# Reading replacements in a minibinder against a Pseudomonas DUF1493 domain-containing protein

Target, a DUF1493 domain-containing protein from Pseudomonas: MKLATDLPDTPALRELLQLLHEEIGLPEHKTVSLKTSINLDLGCNGRDAQQLMEALEERFGLTLEDYDAYRYFQPAGHDPHLKRSAKGRESKVPLTIGMLYAAIVAQHWDTDSLEA

Starting design, a 94-residue minibinder: MSEEVEELRRAMDRALELLANPETPPEEAEEAFREVAEAILRLIGDEWYVEKARKIYQSFVNAESPEERKISYNALVGNFKKALKALEKKLARQ

The target site combines a helical stretch (including Q18, H21, E22 and E23), further helical residues R47, D48 and Q51, and loop residues such as M1, L3, D9 and E28. The binder faces it mainly with helices 3 and 4. Every structure and binding outcome here is computed, and none has been measured.

Each variant is made from the best design so far and compared with it. Replacements always refer to the binder.

## 1. D46I/W48N/E64V

Would D46I/W48N/E64V hurt the binder's grip on the target?

Prediction: Yes, it would weaken binding. I46 loses the loop's salt bridge to target R47. On helix 3, W48 lies against target R47 and Q51 and hydrogen-bonds to D48, whereas the smaller N48 only grazes D48. V64 gives up a faint touch on target K2. The losses around R47 plausibly matter, but no single replacement can be blamed.

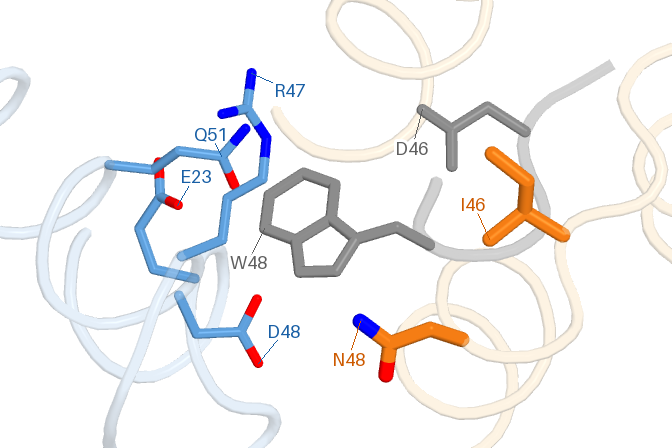
W48N and D46I near target E23, R47, D48 and Q51, with old side chains gray, new ones orange and target residues blue. In every panel, a dashed line is a polar contact in that particular model; the text goes by what most predictions agree on, which may be fewer bonds.

## 2. I56H

Would the I56H variant be preferred over the best design so far for engaging the target?

Prediction: No, the starting design is expected to bind far better. I56, on helix 3, rests against target H21 and E22. With histidine, the binder cannot be placed reliably. A polar ring may fit poorly where a branched hydrocarbon sits.

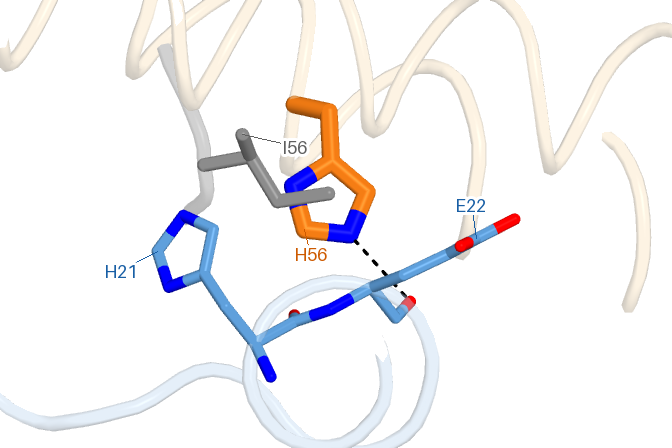
I56H beside target H21 and E22.

## 3. I56L

Is the interaction with the target likely to be reinforced by I56L?

Prediction: No, it is likely undermined. Leucine keeps the contacts with target H21 and E22, and binder E68 and I71 even gain contacts with target M1 and Q18, so the contacts do not explain the decline. Since leucine is also hydrophobic, isoleucine's particular shape may matter.

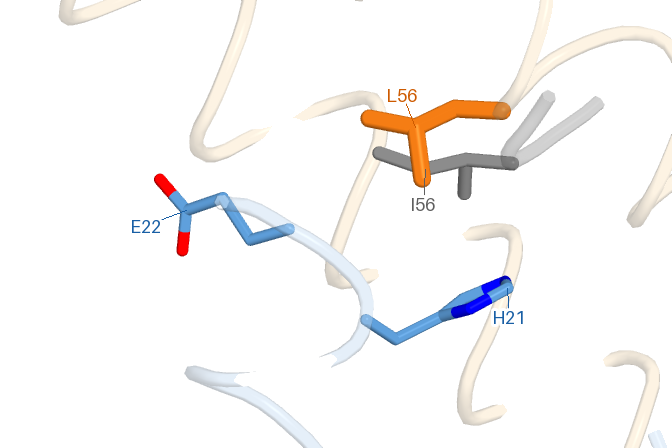
I56L beside target H21 and E22.

## 4. Q58V

Is the Q58V variant better, worse or the same as the best design so far for binding the target?

Prediction: Better. Glutamine and valine at this helix 3 position both just brush target E28, so the contacts offer no clear reason for the gain. Q58V is carried forward.

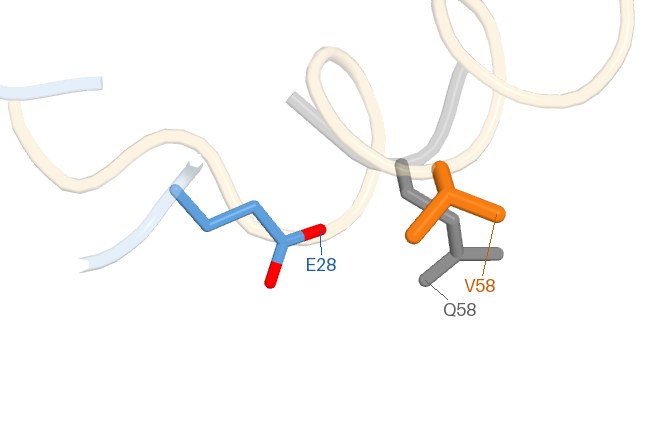
Q58V near target E28.

## 5. K82R

Would one anticipate the K82R variant to bind the target less well than the best design so far?

Prediction: Yes, much weaker binding is anticipated. On helix 4, arginine keeps lysine's salt bridge to target E23 and hydrogen bond to Q51, and also leans against Q51. Elsewhere, binder E67 loses touch with target L3. These small changes hardly explain the drop, though the bulkier arginine tip may shift how the binder sits.

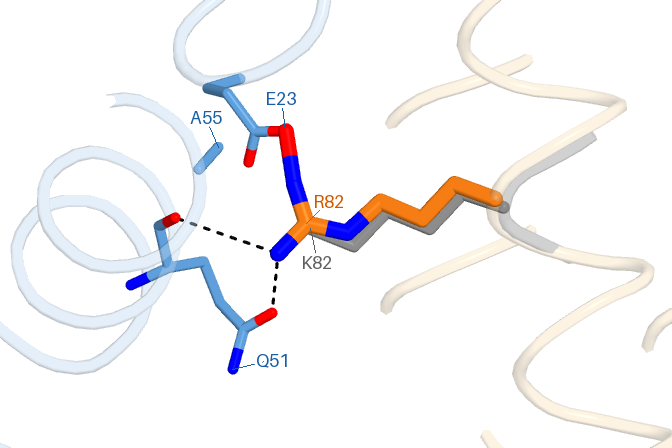
K82R with target E23, Q51 and A55.

## 6. E67R

Is the E67R variant predicted to bind the target more strongly?

Prediction: Yes, it appears to bind more strongly. E67, on helix 4, touches only target L3, and in the starting design it lies near the like-charged D9. Arginine contacts both and hydrogen-bonds to the backbone of target L7 and P8. Its positive, donor-rich tip seems well suited to this loop. Binder S59 also gains hydrogen bonds to target E28 and the M1 backbone, while binder A75 loses contact with target E22. E67R is carried forward.

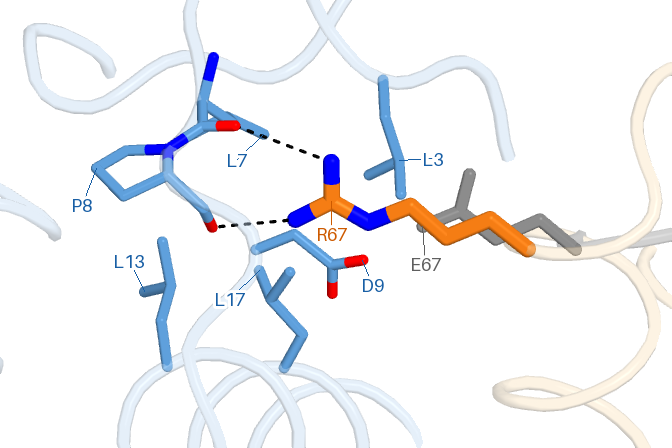
E67R with target L3, L7, P8 and D9.

## 7. P22L/R54E/R67K

Would P22L/R54E/R67K hurt the binder's grip on the target?

Prediction: Yes, it would weaken binding greatly. Binder positions 22 and 54 have no lasting target contact before or after. K67 still touches target L3 and forms a salt bridge with D9, but it loses the backbone hydrogen bonds and approaches the positive R14. That makes R67K the likeliest cause, although this variant cannot isolate it.

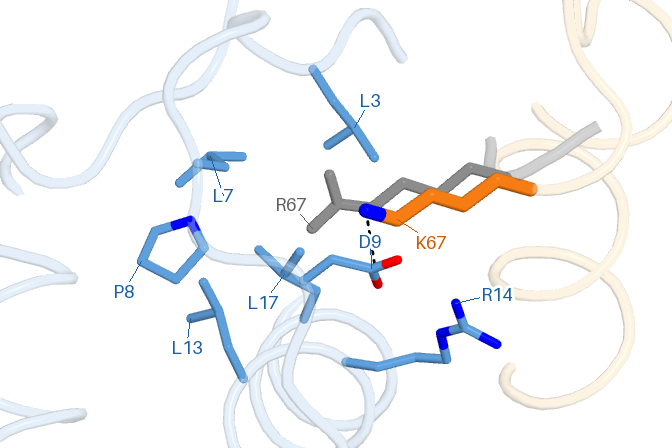
R67K with target L3, L7, P8, D9 and R14.

## 8. R67K

Would R67K alone be preferred over the best design so far for engaging the target?

Prediction: No, the arginine design is expected to bind far better. Lysine again pairs with target D9, nears R14 and misses the backbone of L7 and P8. This replacement suffices for a large loss, suggesting that arginine's broad hydrogen-bonding group supplies something that charge alone does not.

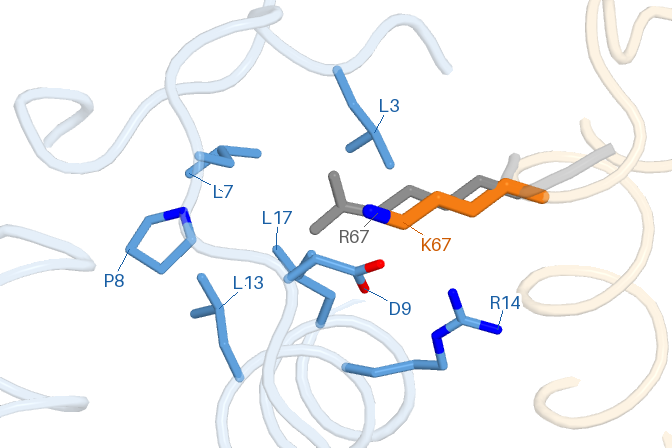
R67K on its own, with target L3, L7, P8, D9 and R14.

## 9. W48F/E64L/E68D

Is the interaction with the target likely to be reinforced by W48F/E64L/E68D?

Prediction: No, it is likely badly undermined. No dependable binding arrangement emerges. Phenylalanine lacks the ring NH that lets tryptophan hydrogen-bond to target D48. Aspartate is shorter than E68, which reaches target M1 and L3 from helix 4 and hydrogen-bonds to the L3 backbone. E64 only skims target K2. The three effects cannot be separated.

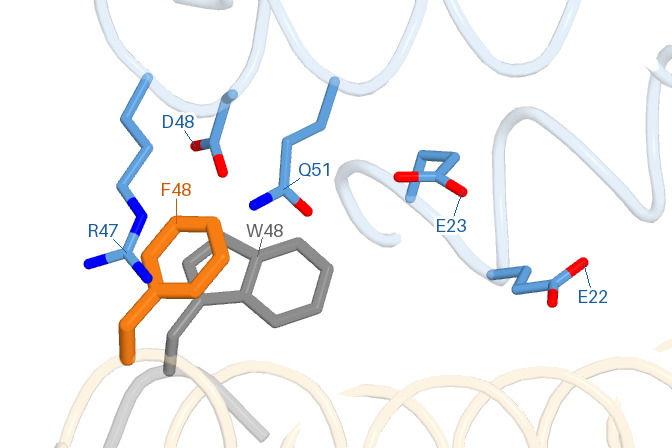
W48F with target E23, R47, D48 and Q51.

## 10. K52I/I56K/R67E

Is K52I/I56K/R67E better, worse or the same as the best design so far for binding the target?

Prediction: Far worse. The binder's position becomes uncertain. K52, on helix 3, lies along target E23 and I24 and makes a salt bridge with D48, which isoleucine cannot form. I56K puts a charge where hydrocarbon meets target H21, and R67E reverses an earlier gain. Any of these could contribute.

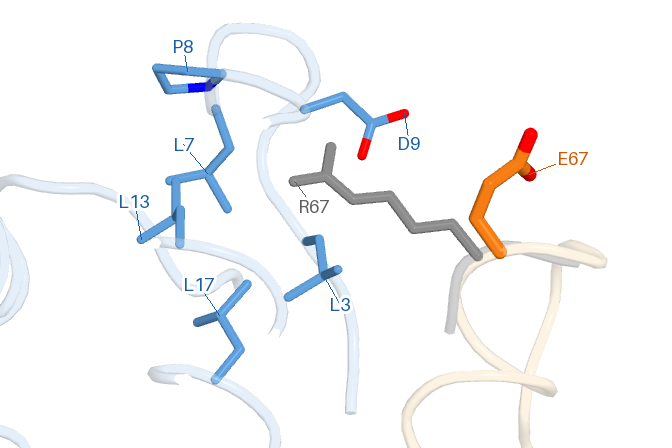
R67E with target L3, L7, P8 and D9, the variant overlaid on the earlier design's pose.

## 11. R34E

Would one anticipate the R34E variant to bind the target less well than the best design so far?

Prediction: No, comparable binding is anticipated. Neither residue at this helix 2 position keeps contact with the target, which probably explains why a charge reversal matters so little. R34 is retained.

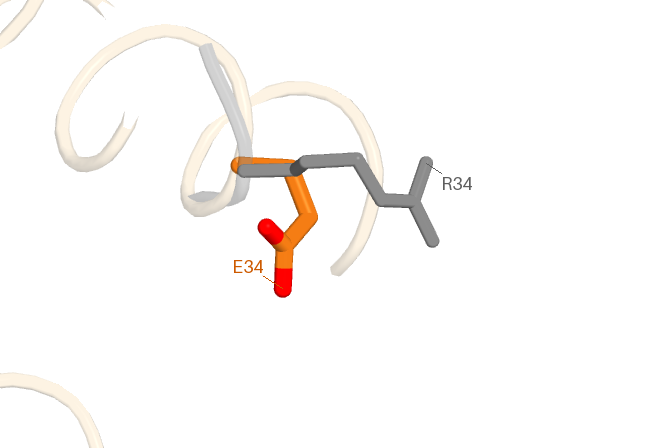
R34E, with no target residue close enough to be drawn.

## 12. K52H/I56T/R67S

Is the K52H/I56T/R67S variant predicted to bind the target more strongly?

Prediction: No, it appears to bind far more weakly. The complex has no reliable arrangement. Mostly neutral histidine is a poor substitute for lysine's pairing with target D48. Threonine keeps isoleucine's branching but offers target H21 less hydrocarbon, and serine is probably too short to reach target L7 and P8. Their individual shares are unknown.

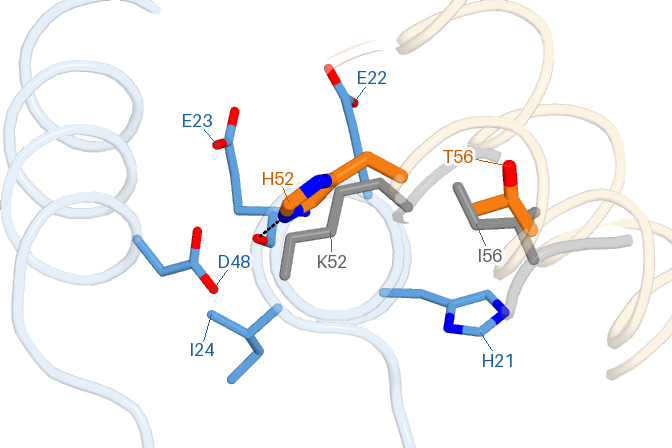
K52H and I56T with target H21, E22, E23, I24 and D48.

## 13. R67E/N74A/K82R

Would R67E/N74A/K82R hurt the binder's grip on the target?

Prediction: Yes, it would weaken binding severely. The binder settles into no trustworthy position. R67E removes the donors that bond to the target's L7 and P8 backbone, and K82R is already unfavorable alone. Those two could account for the result, so little is learned about shortening N74, which touches target Q18.

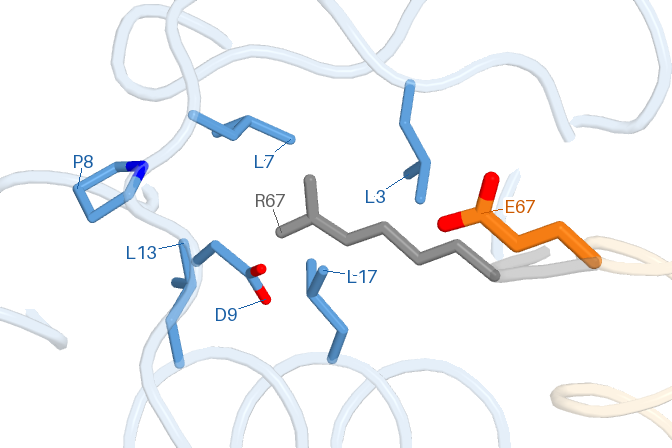
R67E with target L3, L7, P8 and D9.

## 14. K52W/I56H/S59Y

Would K52W/I56H/S59Y be preferred over the best design so far for engaging the target?

Prediction: No, the best design so far is expected to bind far better. With three rings added along helix 3, the binder's placement is unresolved. The small S59 hydrogen-bonds to target H21, E28 and the M1 backbone, a network that tyrosine may crowd. Tryptophan also cannot replace K52's salt bridge to target D48. However, I56H alone gives a similar outcome, so neither effect is established.

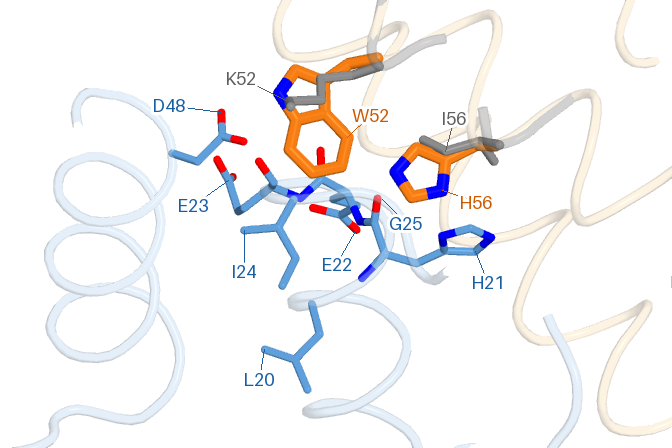
K52W and I56H with target H21, E22, E23, I24 and D48, the variant overlaid on the earlier design's pose.

## 15. A15L/I44V/N74E

Is the interaction with the target likely to be reinforced by A15L/I44V/N74E?

Prediction: Yes, it is likely reinforced. Binder positions 15 and 44, on helices 1 and 2, stay clear of the target, and E74 on helix 4 meets target Q18 as asparagine does. Binder K82 gains a salt bridge to target E22, although it also nears the positive R59. A subtle repositioning may help, but no single replacement earns the credit. All three are carried forward.

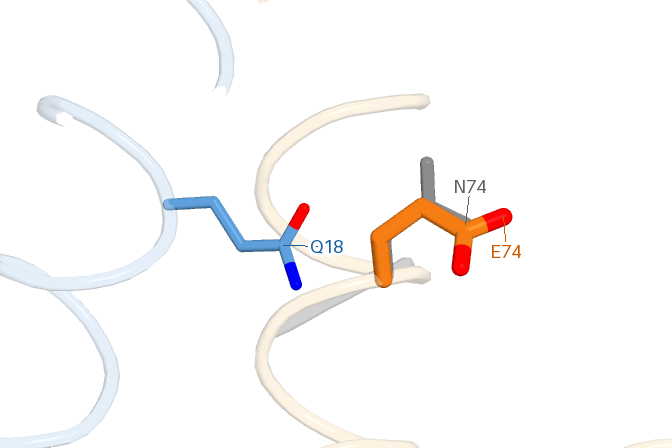
N74E beside target Q18.

## 16. W48E

Is the W48E variant better, worse or the same as the best design so far for binding the target?

Prediction: Far worse. Tryptophan covers target E23, R47 and Q51 and hydrogen-bonds to D48. Glutamate gives up these contacts and sets its negative charge near D48. Binder D46 also loses its salt bridge to target R47, and binder K52 slips off target I24, suggesting that the large ring supports this whole patch.

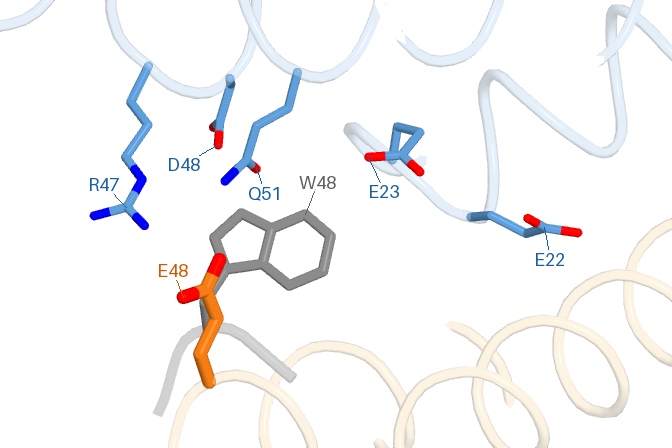
W48E with target E23, R47, D48 and Q51.

## 17. K82I

Would one anticipate the K82I variant to bind the target less well than the best design so far?

Prediction: Yes, much weaker binding is anticipated. K82 forms salt bridges with target E22 and E23, which uncharged isoleucine cannot do, and no convincing complex is found. Since arginine also fares poorly here, the position seems to need lysine's shape as well as its charge.

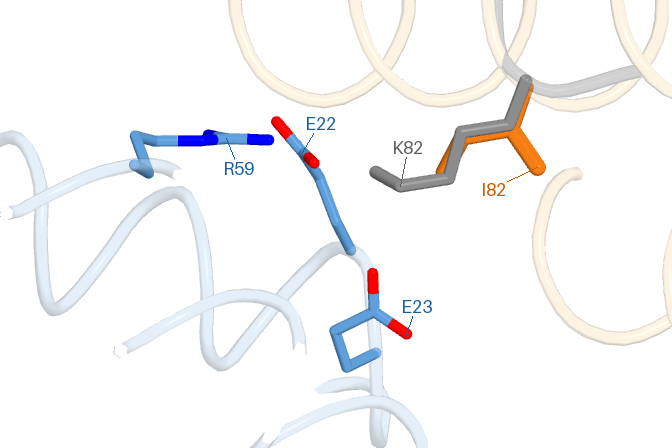
K82I with target E22, E23 and R59, the variant overlaid on the earlier design's pose.

## 18. K52F

Is the K52F variant predicted to bind the target more strongly?

Prediction: No, it appears to bind far more weakly. Phenylalanine only grazes target E22 and E23, losing lysine's contact with I24 and salt bridge to D48. Binder D46 and W48 both lose hold of target R47, and W48 also leaves E23. This acidic patch appears to suit a flexible, positive side chain better than a hydrophobic ring.

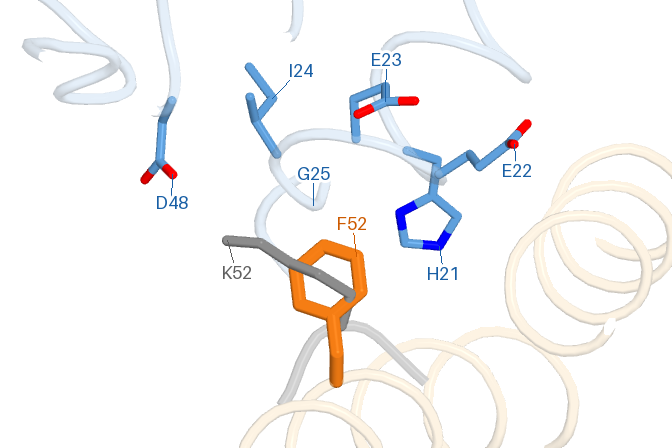
K52F with target E22, E23, I24 and D48.

## The best design overall

The best design is variant 15, carrying A15L/I44V/Q58V/E67R/N74E. It is predicted to bind far better than the starting design, and its interface is modelled with confidence.

Final sequence: MSEEVEELRRAMDRLLELLANPETPPEEAEEAFREVAEAILRLVGDEWYVEKARKIYVSFVNAESPRERKISYEALVGNFKKALKALEKKLARQ

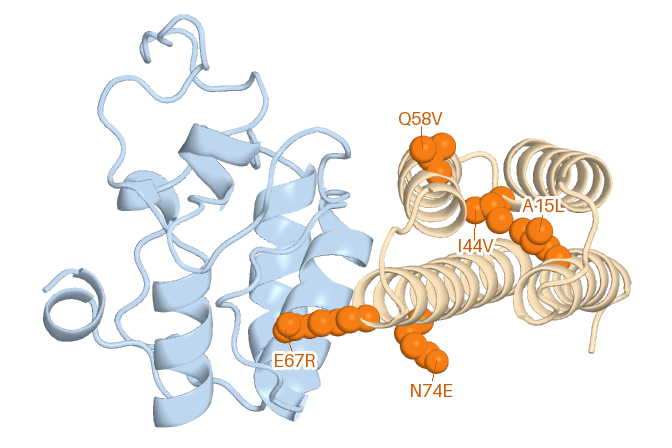
The final complex, with the target pale blue, the binder pale orange and side chains that differ from the start shown as orange spheres.

## What the predictions favor for this target

The predictions favor specific positive side chains facing the target's acidic patches. Binder position 67 prefers arginine, which pairs with target D9 and bonds to the L7 and P8 backbone. Position 52 prefers lysine against target D48, and position 82 prefers lysine against target E22 and E23.

They also favor tryptophan at binder position 48, spanning target E23, R47, D48 and Q51, and isoleucine at 56 against target H21. Valine is preferred to glutamine at 58, for unclear reasons. Binder D46, S59, E68, I71, E74 and A75 complete the modelled interface, but none is tested alone.

The changes to avoid are an acid at 48 or 67, a hydrophobic replacement for either lysine, and histidine at 56. Even the conservative I56L, R67K and K82R lower predicted binding, so this site appears to select for side-chain shape and hydrogen-bonding geometry as well as charge.